# Supplementary Note: Stepwise Changes in a Minibinder Against 5-Formyltetrahydrofolate Cyclo-Ligase

## The site and the starting design

F102 is the most distinctive residue of this site: a phenylalanine on a target loop, its aromatic side chain open to a partner. Nearby strands and loops add I104, C80, L81 and P83, while a target helix supplies a strip of positive charge from K7, K8, R11 and R15. Y138, G139 and G140 lie on another loop. The target is 5-formyltetrahydrofolate cyclo-ligase from Eubacteriales, an enzyme of folate metabolism.

Target sequence: MSIFDVKKQLRKKVREISENLCSIYKKASDDYILKNLLGMEEFKEAKTVFCFVGTKEEINTYDIIEQCFNTGKTVCVPKCLEPGHMEAFIINSIKDLTLGKFNIMEPKEFCVKIEKENIDLCIVPCVSCNSKGQRLGYGGGYYDRYLKDFTGKKINICREKLMLEDIPMDENDVKMDVVVTEKNIYHLT

The binder was a 64-residue minibinder. In the starting design, M7, L37, A46, M49 and V50 packed against F102, and the loop residues D25, D27 and D28 faced the basic helix.

Starting binder sequence: MTEKELMKEFIPYLKRKMIEDGILDFDDDLIDENYELTNAGAERAAMGMVPYYKIFLKERAEKQ

Modelled complex:
Amino acid sequence: MSIFDVKKQLRKKVREISENLCSIYKKASDDYILKNLLGMEEFKEAKTVFCFVGTKEEINTYDIIEQCFNTGKTVCVPKCLEPGHMEAFIINSIKDLTLGKFNIMEPKEFCVKIEKENIDLCIVPCVSCNSKGQRLGYGGGYYDRYLKDFTGKKINICREKLMLEDIPMDENDVKMDVVVTEKNIYHLT
Amino acid sequence: MTEKELMKEFIPYLKRKMIEDGILDFDDDLIDENYELTNAGAERAAMGMVPYYKIFLKERAEKQ
């Protein structure tokens, strides 16, 4: 069984757990993840934040994005431009997003690309992770390719109930600098 | 042509193209037998399919 087959099986397992999380836990974990992020010096000091736009099943990043706007930070969000490649685009409000194919919110055509060298901190999504900074992504390697030469902070957010003990890693998988859950902040570098 | 019918053509195209591009870590069960996204966060996983779908539509139109 290849490493990719193992990752696929792990993603299926974690997605099933995620489907059965109660709404009270999801709301509470969203709130405490936000609280933990806002309390971090790295987050307070960041001027430009790269954050994904969470789907209904993901952590609610809209509150994170709004707090960035309320404190005067520049916010950028991902868009996949080419096979295997994504870039970050500045938004000035949630209204700069449009619903794209497969129910993913994307920055509108007028949004301006920002180079990764100008981003202080990336809030990274995952299917799962662990306290060692190993990350189980969604497949396709989009974040791993983007983050390989990223010089800012890589902050992985995850609900504790979705974490795994061990995640298979290959040479292309990028480790996170910090993992934030509703219960803990794991500083890894 | 319906979106469902386009997806039926697109899925084999996608699998071939991702292998050709060396993207081997992908879930080939993101779309069910009704050509709809599977549950539980399939949207984020499908985000990587968007560039392939745009190319697919362009190539299909050029075959006119």
């Amino acid at each position: 069984m290849s490493i990719f087959d193992v990752k696929k099986q792990l993603r299926k397992k974690v997605r099933e757990i995620s489907e059965n999380l109660c709404s009270i836990y999801k709301k509470a974990s969203d709130d405490y993840i936000l609280k933990n992020l806002l309390g971090m010096e790295e987050f307070k000091e960041a001027k430009t934040v790269f954050c994904f736009v969470g789907t209904k099943e993901e952590i609610n990043t809209y509150d994170i994005i709004e707090q960035c706007f309320n404190t005067g930070k520049t916010v950028c969000v991902p868009k996949c431009l080419e096979p295997g490649h994504m870039e970050a685009f500045i938004i000035n409000s949630i209204k700069d997003l449009t619903l794209g194919k497969f129910n993913i919110m994307e920055p509108k055509e007028f949004c301006v690309k920002i180079e990764k060298e100008n981003i202080d901190l990336c809030i990274v999504p995952c299917v799962s992770c662990n306290s060692k900074g190993q990350r189980l992504g969604y497949g396709g390697g989009y974040y791993d390719r983007y983050l390989k030469d990223f010089t800012g902070k890589k902050i992985n957010i995850c609900r504790e109930k979705l974490m795994l003990e061990d995640i298979p890693m290959d040479e292309n998988d990028v480790k996170m600098d910090v993992v934030v859950t509703e219960k803990n902040i794991y500083h890894l570098t | 042509m319906t979106e469902k019918e386009l997806m039926k053509e697109f899925i084999p195209y996608l699998k071939r193209k991702m292998i050709e591009d060396g993207i081997l870590d992908f879930d080939d069960d993101l779309i069910d037998e009704n050509y709809e996204l599977t549950n539980a966060g399939a949207e984020r996983a499908a985000m990587g399919m968007v560039p392939y779908y745009k190319i697919f539509l362009k190539e299909r139109a050029e075959k006119q």

Structures and the direction of every binding change were computed, and no measurement has confirmed them. Each step altered the baseline, meaning the best design so far.

## Step 1: D27I

D27, on a binder loop, formed salt bridges with the target's R11 and R15. The change put isoleucine there. For the D27I variant, binding to the target was predicted to deteriorate, and the baseline stayed as it was. I27 had no steady contact with the target. The likely reason is that an uncharged, nonpolar side chain cannot pair with two arginines.

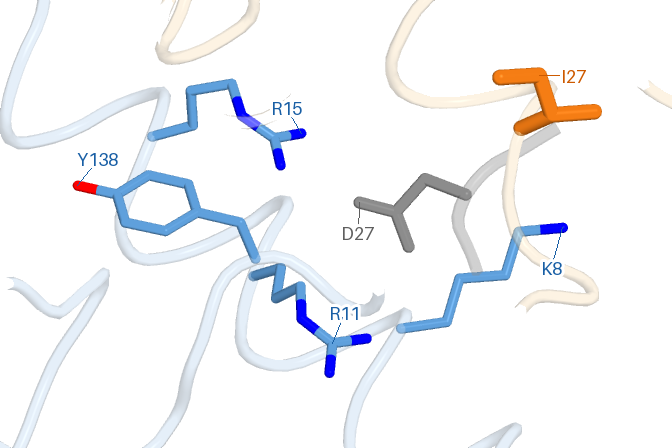
Close-up of D27I, with the old side chain in gray, the new one in orange and target residues K8, R11, R15 and Y138 in blue. These views use one predicted model apiece and draw its polar contacts as dashes; the discussion ignores those that don't recur across predictions.

## Step 2: L37V, A45W and M47F

L37, on a loop, packed on F102. In helix 2, A45 packed on Y138 and M47 on C80 and I104. All three were replaced together. For the binder carrying L37V, A45W and M47F, the association with the target was predicted to be disfavored relative to the baseline, which was kept. V37 still met F102, W45 only grazed Y138, and F47 spread over P78, K79, C80, M86, I104 and Y142. The wider contact of F47 does not explain the loss, and the three effects cannot be separated.

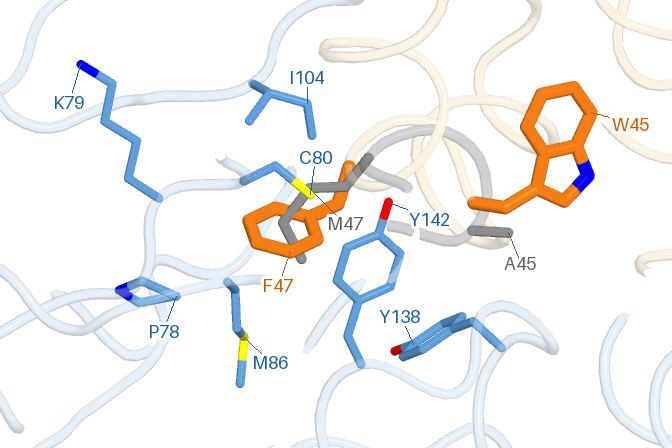
Close-up of M47F and A45W, with target residues P78, K79, C80, M86, I104, Y138 and Y142.

## Step 3: I23L, L24A and D25Q

These neighbors share a loop. I23 packed on G140 and L24 on F4. D25 also packed on F4, formed salt bridges with K7 and R11, and shared a backbone-to-backbone hydrogen bond with G140. With I23L, L24A and D25Q, the binder appeared, by prediction, to bind the target just as tightly, so the baseline was not replaced. L23 moved to G84, A24 met G139 through packing and a backbone hydrogen bond, and Q25 made only slight contact with D5 and K8. Elsewhere, D29 gained a salt bridge with R15, which may have offset the charge pairing lost at position 25.

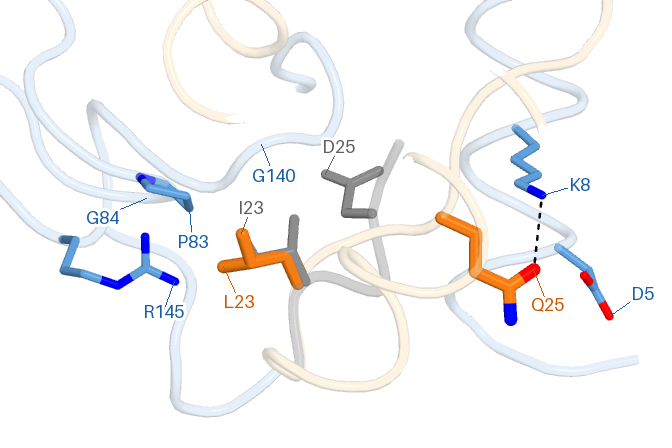
Close-up of D25Q and I23L, the old binder laid onto the new pose, with target residues D5, K8, P83, G84, G140 and R145.

## Step 4: L24N, A45M and M47R

The baseline still had L24 on F4, A45 on Y138, and M47 on C80 and I104. If L24N, A45M and M47R were made, binding of this binder to the target would, by prediction, be compromised; the baseline stood. N24 kept its contact with F4, and M45 barely reached Y138. R47 formed a salt bridge with E58 and a side-chain hydrogen bond to the backbone of V53, but R44 lost its own hydrogen bond there. One arginine may simply have taken over part of the other's role, though the combined change hides each contribution.

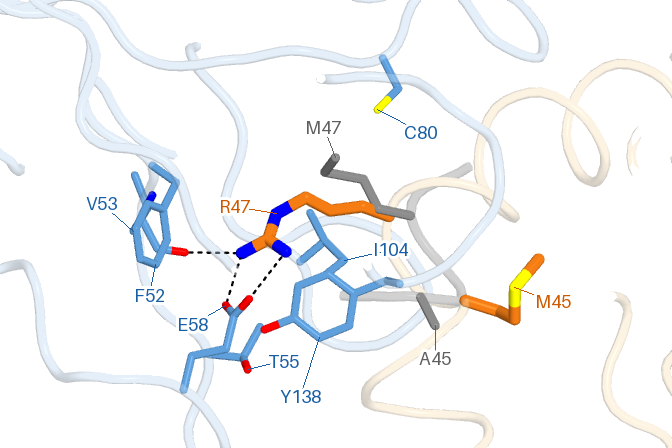
Close-up of M47R and A45M, with target residues F52, V53, T55, E58, C80, I104 and Y138.

## Step 5: D21T, M47L and V50R

D21, in helix 1, lay at the margin near P83. M47 packed on C80 and I104, and V50, in helix 3, packed on F102. For the D21T, M47L and V50R variant, binding to the target was predicted to deteriorate, leaving the baseline in place. T21 had no steady contact, and L47 kept both of M47's partners. R50 left F102 for G100 and K101 and formed a salt bridge with E106. Placing a positive charge beside K101 may have been costly, but the changes were not tested apart.

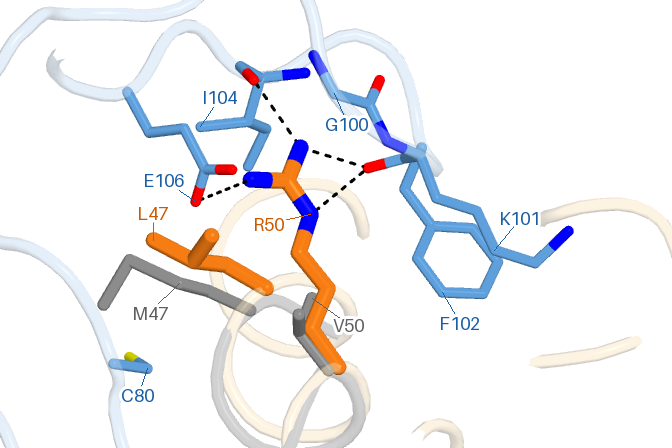
Close-up of V50R and M47L, with target residues C80, G100, K101, F102, I104 and E106.

## Step 6: L24N, R44M and M47V

L24 packed on F4, and M47 on C80 and I104. R44, in helix 2, packed on F52, E58 and Y138, with a salt bridge to E58 and a side-chain hydrogen bond to the backbone of V53. For the binder carrying L24N, R44M and M47V, the association with the target was predicted to be favored over the previous baseline, and this design became the new one. The binder shifted on the target. N24 stayed on F4, M44 packed on G139, and V47 packed on Y138 and Y142. E43 gained a salt bridge with R15, and N39 a hydrogen bond to E19. The shift as a whole may have helped; no single change can be credited.

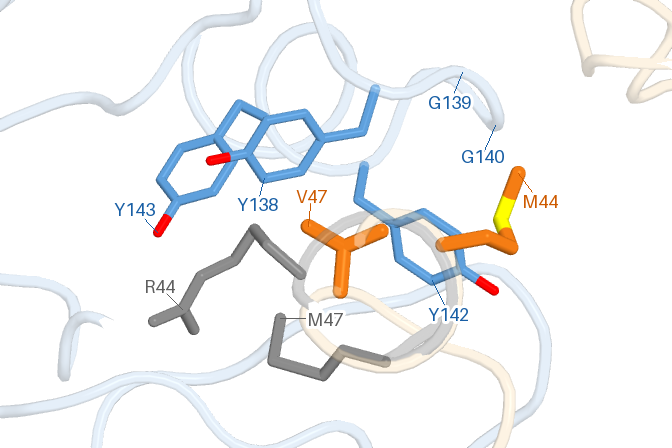
Close-up of R44M and M47V, the old binder laid onto the new pose, with target residues Y138, G139, G140, Y142 and Y143.

## Step 7: D27N

In the new baseline, D27 still paired with R11 and R15. Asparagine is close to aspartate in size but carries no charge. With D27N, the binder appeared, by prediction, to bind the target less tightly, so D27 was retained. N27 made only marginal contact with K8, R11, R15 and Y138. As with isoleucine at this position, loss of the negative charge is the likely cause.

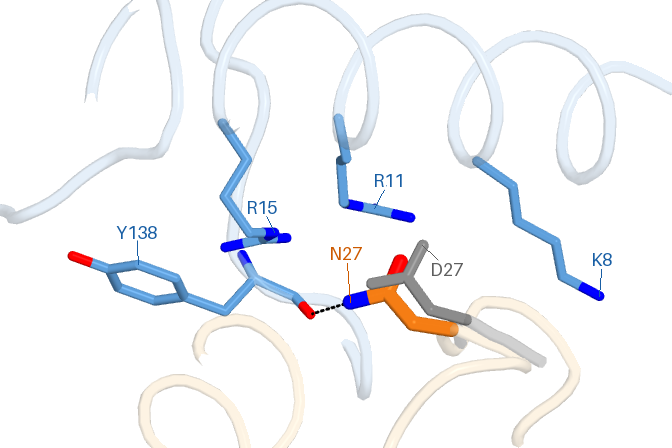
Close-up of D27N, with target residues K8, R11, R15 and Y138.

## Step 8: E43Q

E43, in helix 2, formed a salt bridge with R15 and packed on Y138. If E43Q were made, binding of this binder to the target would, by prediction, be improved, and the change was carried forward into the baseline. Q43 exchanged the salt bridge for a hydrogen bond to R15 and kept its packing on Y138, while N39 also packed on E19. A neutral side chain may suit this spot better because E19 lies nearby and D27 already pairs with R15.

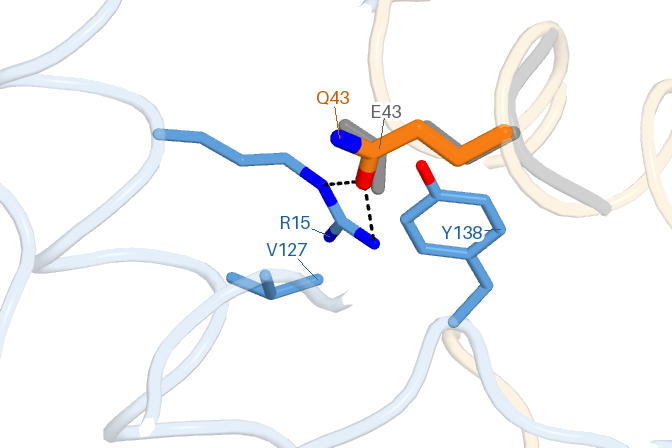
Close-up of E43Q, with target residues R15, V127 and Y138.

## Step 9: N24S, M44H and V50P

N24 packed on F4, M44 on G139 and V50 on F102. For the N24S, M44H and V50P variant, binding to the target was predicted to deteriorate by a large margin, and the baseline was unchanged. The new side chains could not be placed reliably against the target, so the contacts offer no explanation and no one change can be blamed.

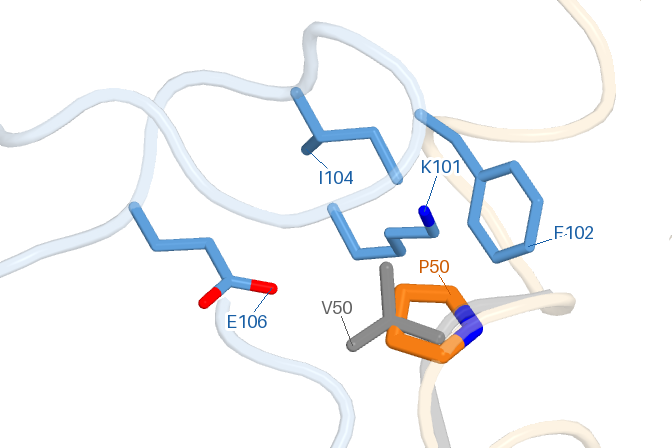
Close-up of V50P, with target residues K101, F102, I104 and E106.

## Step 10: P51N

P51, in helix 3, packed on C80, L81, E82 and P83. For the binder carrying P51N, the association with the target was predicted to be disfavored relative to the baseline, and the proline remained. N51 kept all four packing partners and even added side-chain hydrogen bonds to the backbone of C80 and L81. The contacts therefore do not explain the loss.

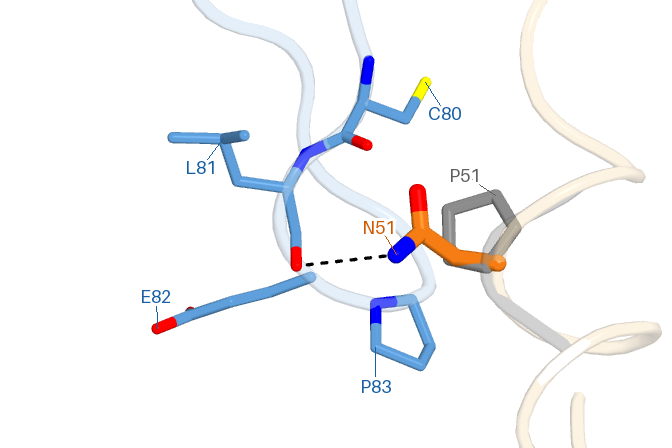
Close-up of P51N, with target residues C80, L81, E82 and P83.

## Step 11: D25G, Q43M and V50I

D25 held K7 and R11 through salt bridges and also touched F4 and G140. Q43 bonded to R15 and packed on Y138, and V50 packed on F102. With D25G, Q43M and V50I, the binder appeared, by prediction, to bind the target far less tightly, and the baseline stood. G25 kept only a backbone hydrogen bond to R11, M43 kept Y138 but not R15, and I50 reached I104 and E106 as well as F102. Lost polar contacts with the basic helix are a plausible cause, though the changes came together.

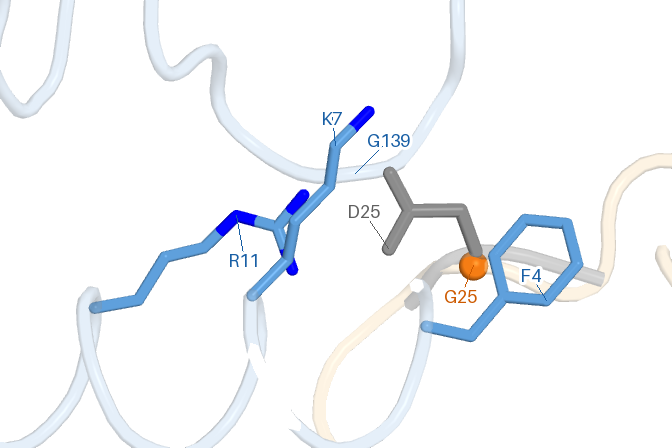
Close-up of D25G, with target residues F4, K7, R11 and G139.

## Step 12: I23F

I23 packed on G140. If I23F were made, binding of this binder to the target would, by prediction, be untouched, and the baseline kept its isoleucine. F23 packed on G84 and R145 instead, so one set of nonpolar contacts may have stood in for another.

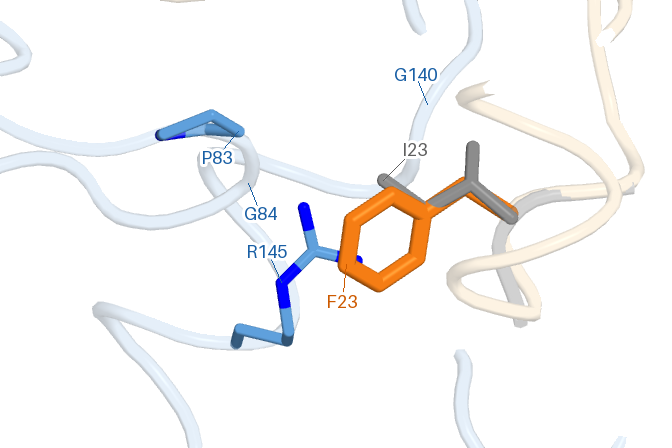
Close-up of I23F, with target residues P83, G84, G140 and R145.

## Step 13: F26Q

F26, on the same loop, came only marginally near K8. For the F26Q variant, binding to the target was predicted to persist unchanged, and the baseline was kept. Q26 touched K8 just as lightly, which fits a position with little part in the interface.

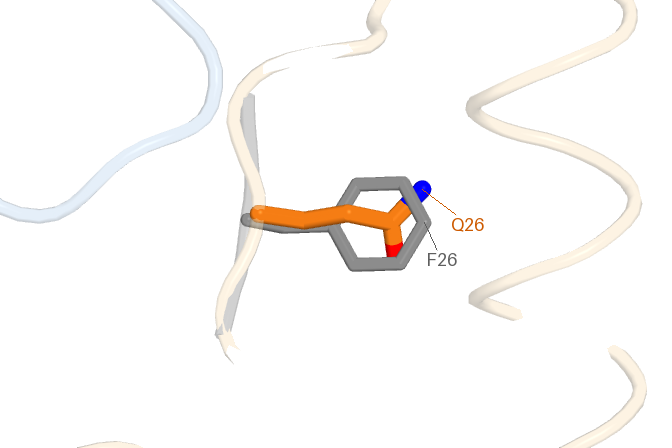
Close-up of F26Q, where no target residue is close enough to be drawn.

## Step 14: A42T, V47R and I55P

A42, in helix 2, lay at the edge of E57. V47 packed on Y138, Y142 and Y143, and I55, in helix 3, on P83. For the binder carrying A42T, V47R and I55P, the association with the target was predicted to be disfavored relative to the baseline, which remained. T42 packed on T55, and R47 formed a salt bridge with E58 but lost Y142 and Y143. P55 had no steady contact. Lost nonpolar packing may outweigh the new charge pair, with the share of each change unknown.

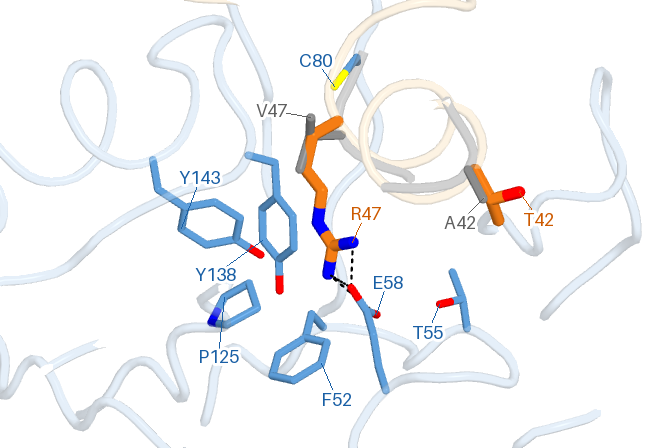
Close-up of V47R and A42T, with target residues F52, T55, E58, C80, P125, Y138 and Y143.

## Step 15: D25N, N39H and A42R

D25 made its salt bridges with K7 and R11, N39 bonded to E19, and A42 sat beside E57. With D25N, N39H and A42R, the binder appeared, by prediction, to bind the target just as tightly, so the baseline was not replaced. N25 kept F4 and hydrogen-bonded to R11, H39 kept its bond to E19, and R42 formed a salt bridge with E57. That new charge pair may have compensated for the charge lost at position 25.

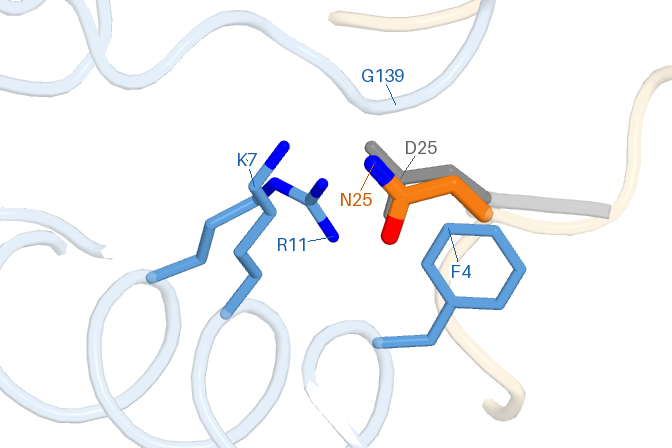
Close-up of D25N, with target residues F4, K7, R11 and G139.

## Step 16: D25W

D25 again began with its contacts to F4, K7, R11 and G140. If D25W were made, binding of this binder to the target would, by prediction, be severely compromised, and D25 stayed. W25 packed on Y138 and G139, with a side-chain hydrogen bond to the backbone of G139. The salt bridges of D27 and D28 disappeared along with those of D25. A large, uncharged side chain probably cannot serve beside this basic helix.

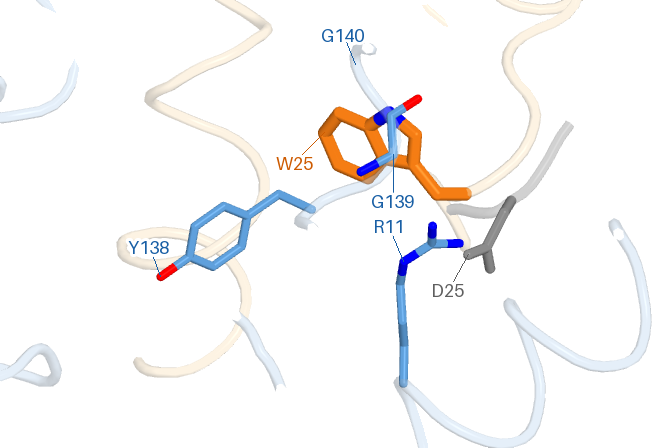
Close-up of D25W, the old binder laid onto the new pose, with target residues R11, Y138, G139 and G140.

## The final design

The best design was the baseline set at step 8. It carries L24N, E43Q, R44M and M47V, and its predicted binding is far better than that of the start.

Final binder sequence: MTEKELMKEFIPYLKRKMIEDGINDFDDDLIDENYELTNAGAQMAAVGMVPYYKIFLKERAEKQ

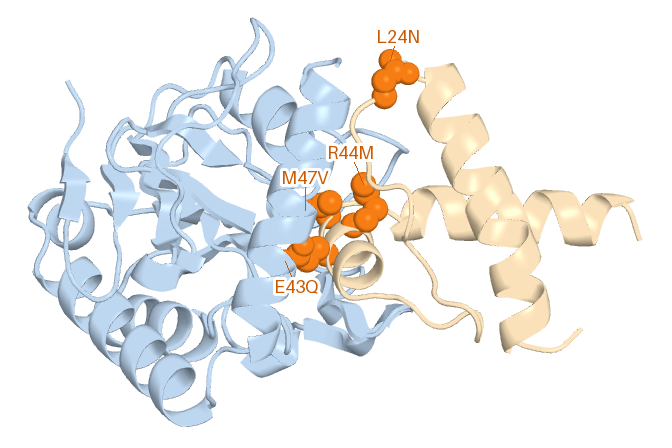
The whole final complex, with the target in pale blue, the binder in pale orange and the side chains that differ from the start as orange spheres.

## What this target wants from a binder

The predictions favor acidic side chains facing K7, K8, R11 and R15. Position 27 is the clearest case: both isoleucine and asparagine, each tested alone, weakened predicted binding. Position 25 is more forgiving. Asparagine and glutamine held level alongside other changes, but tryptophan alone was strongly disfavored, so bulk should be avoided there.

More negative charge is not always better. At position 43, facing R15 and Y138, neutral glutamine was favored over glutamate.

Around F102, the interface rests on nonpolar residues, including M7, L37, M49 and V50. Arginine, proline and isoleucine at position 50 all came in weaker combinations, so valine is the safer choice, though none was tested alone. P51 against C80 to P83 is better supported, since asparagine alone was disfavored.

At position 47, valine beside the tyrosines arrived with the favorable shift, while arginine appeared in two weaker combinations. This suggests a modest nonpolar side chain, without proving it. Position 44 is equally uncertain: methionine came with that same shift.

Positions 23 and 26 tolerated substitution and offer room for other design needs.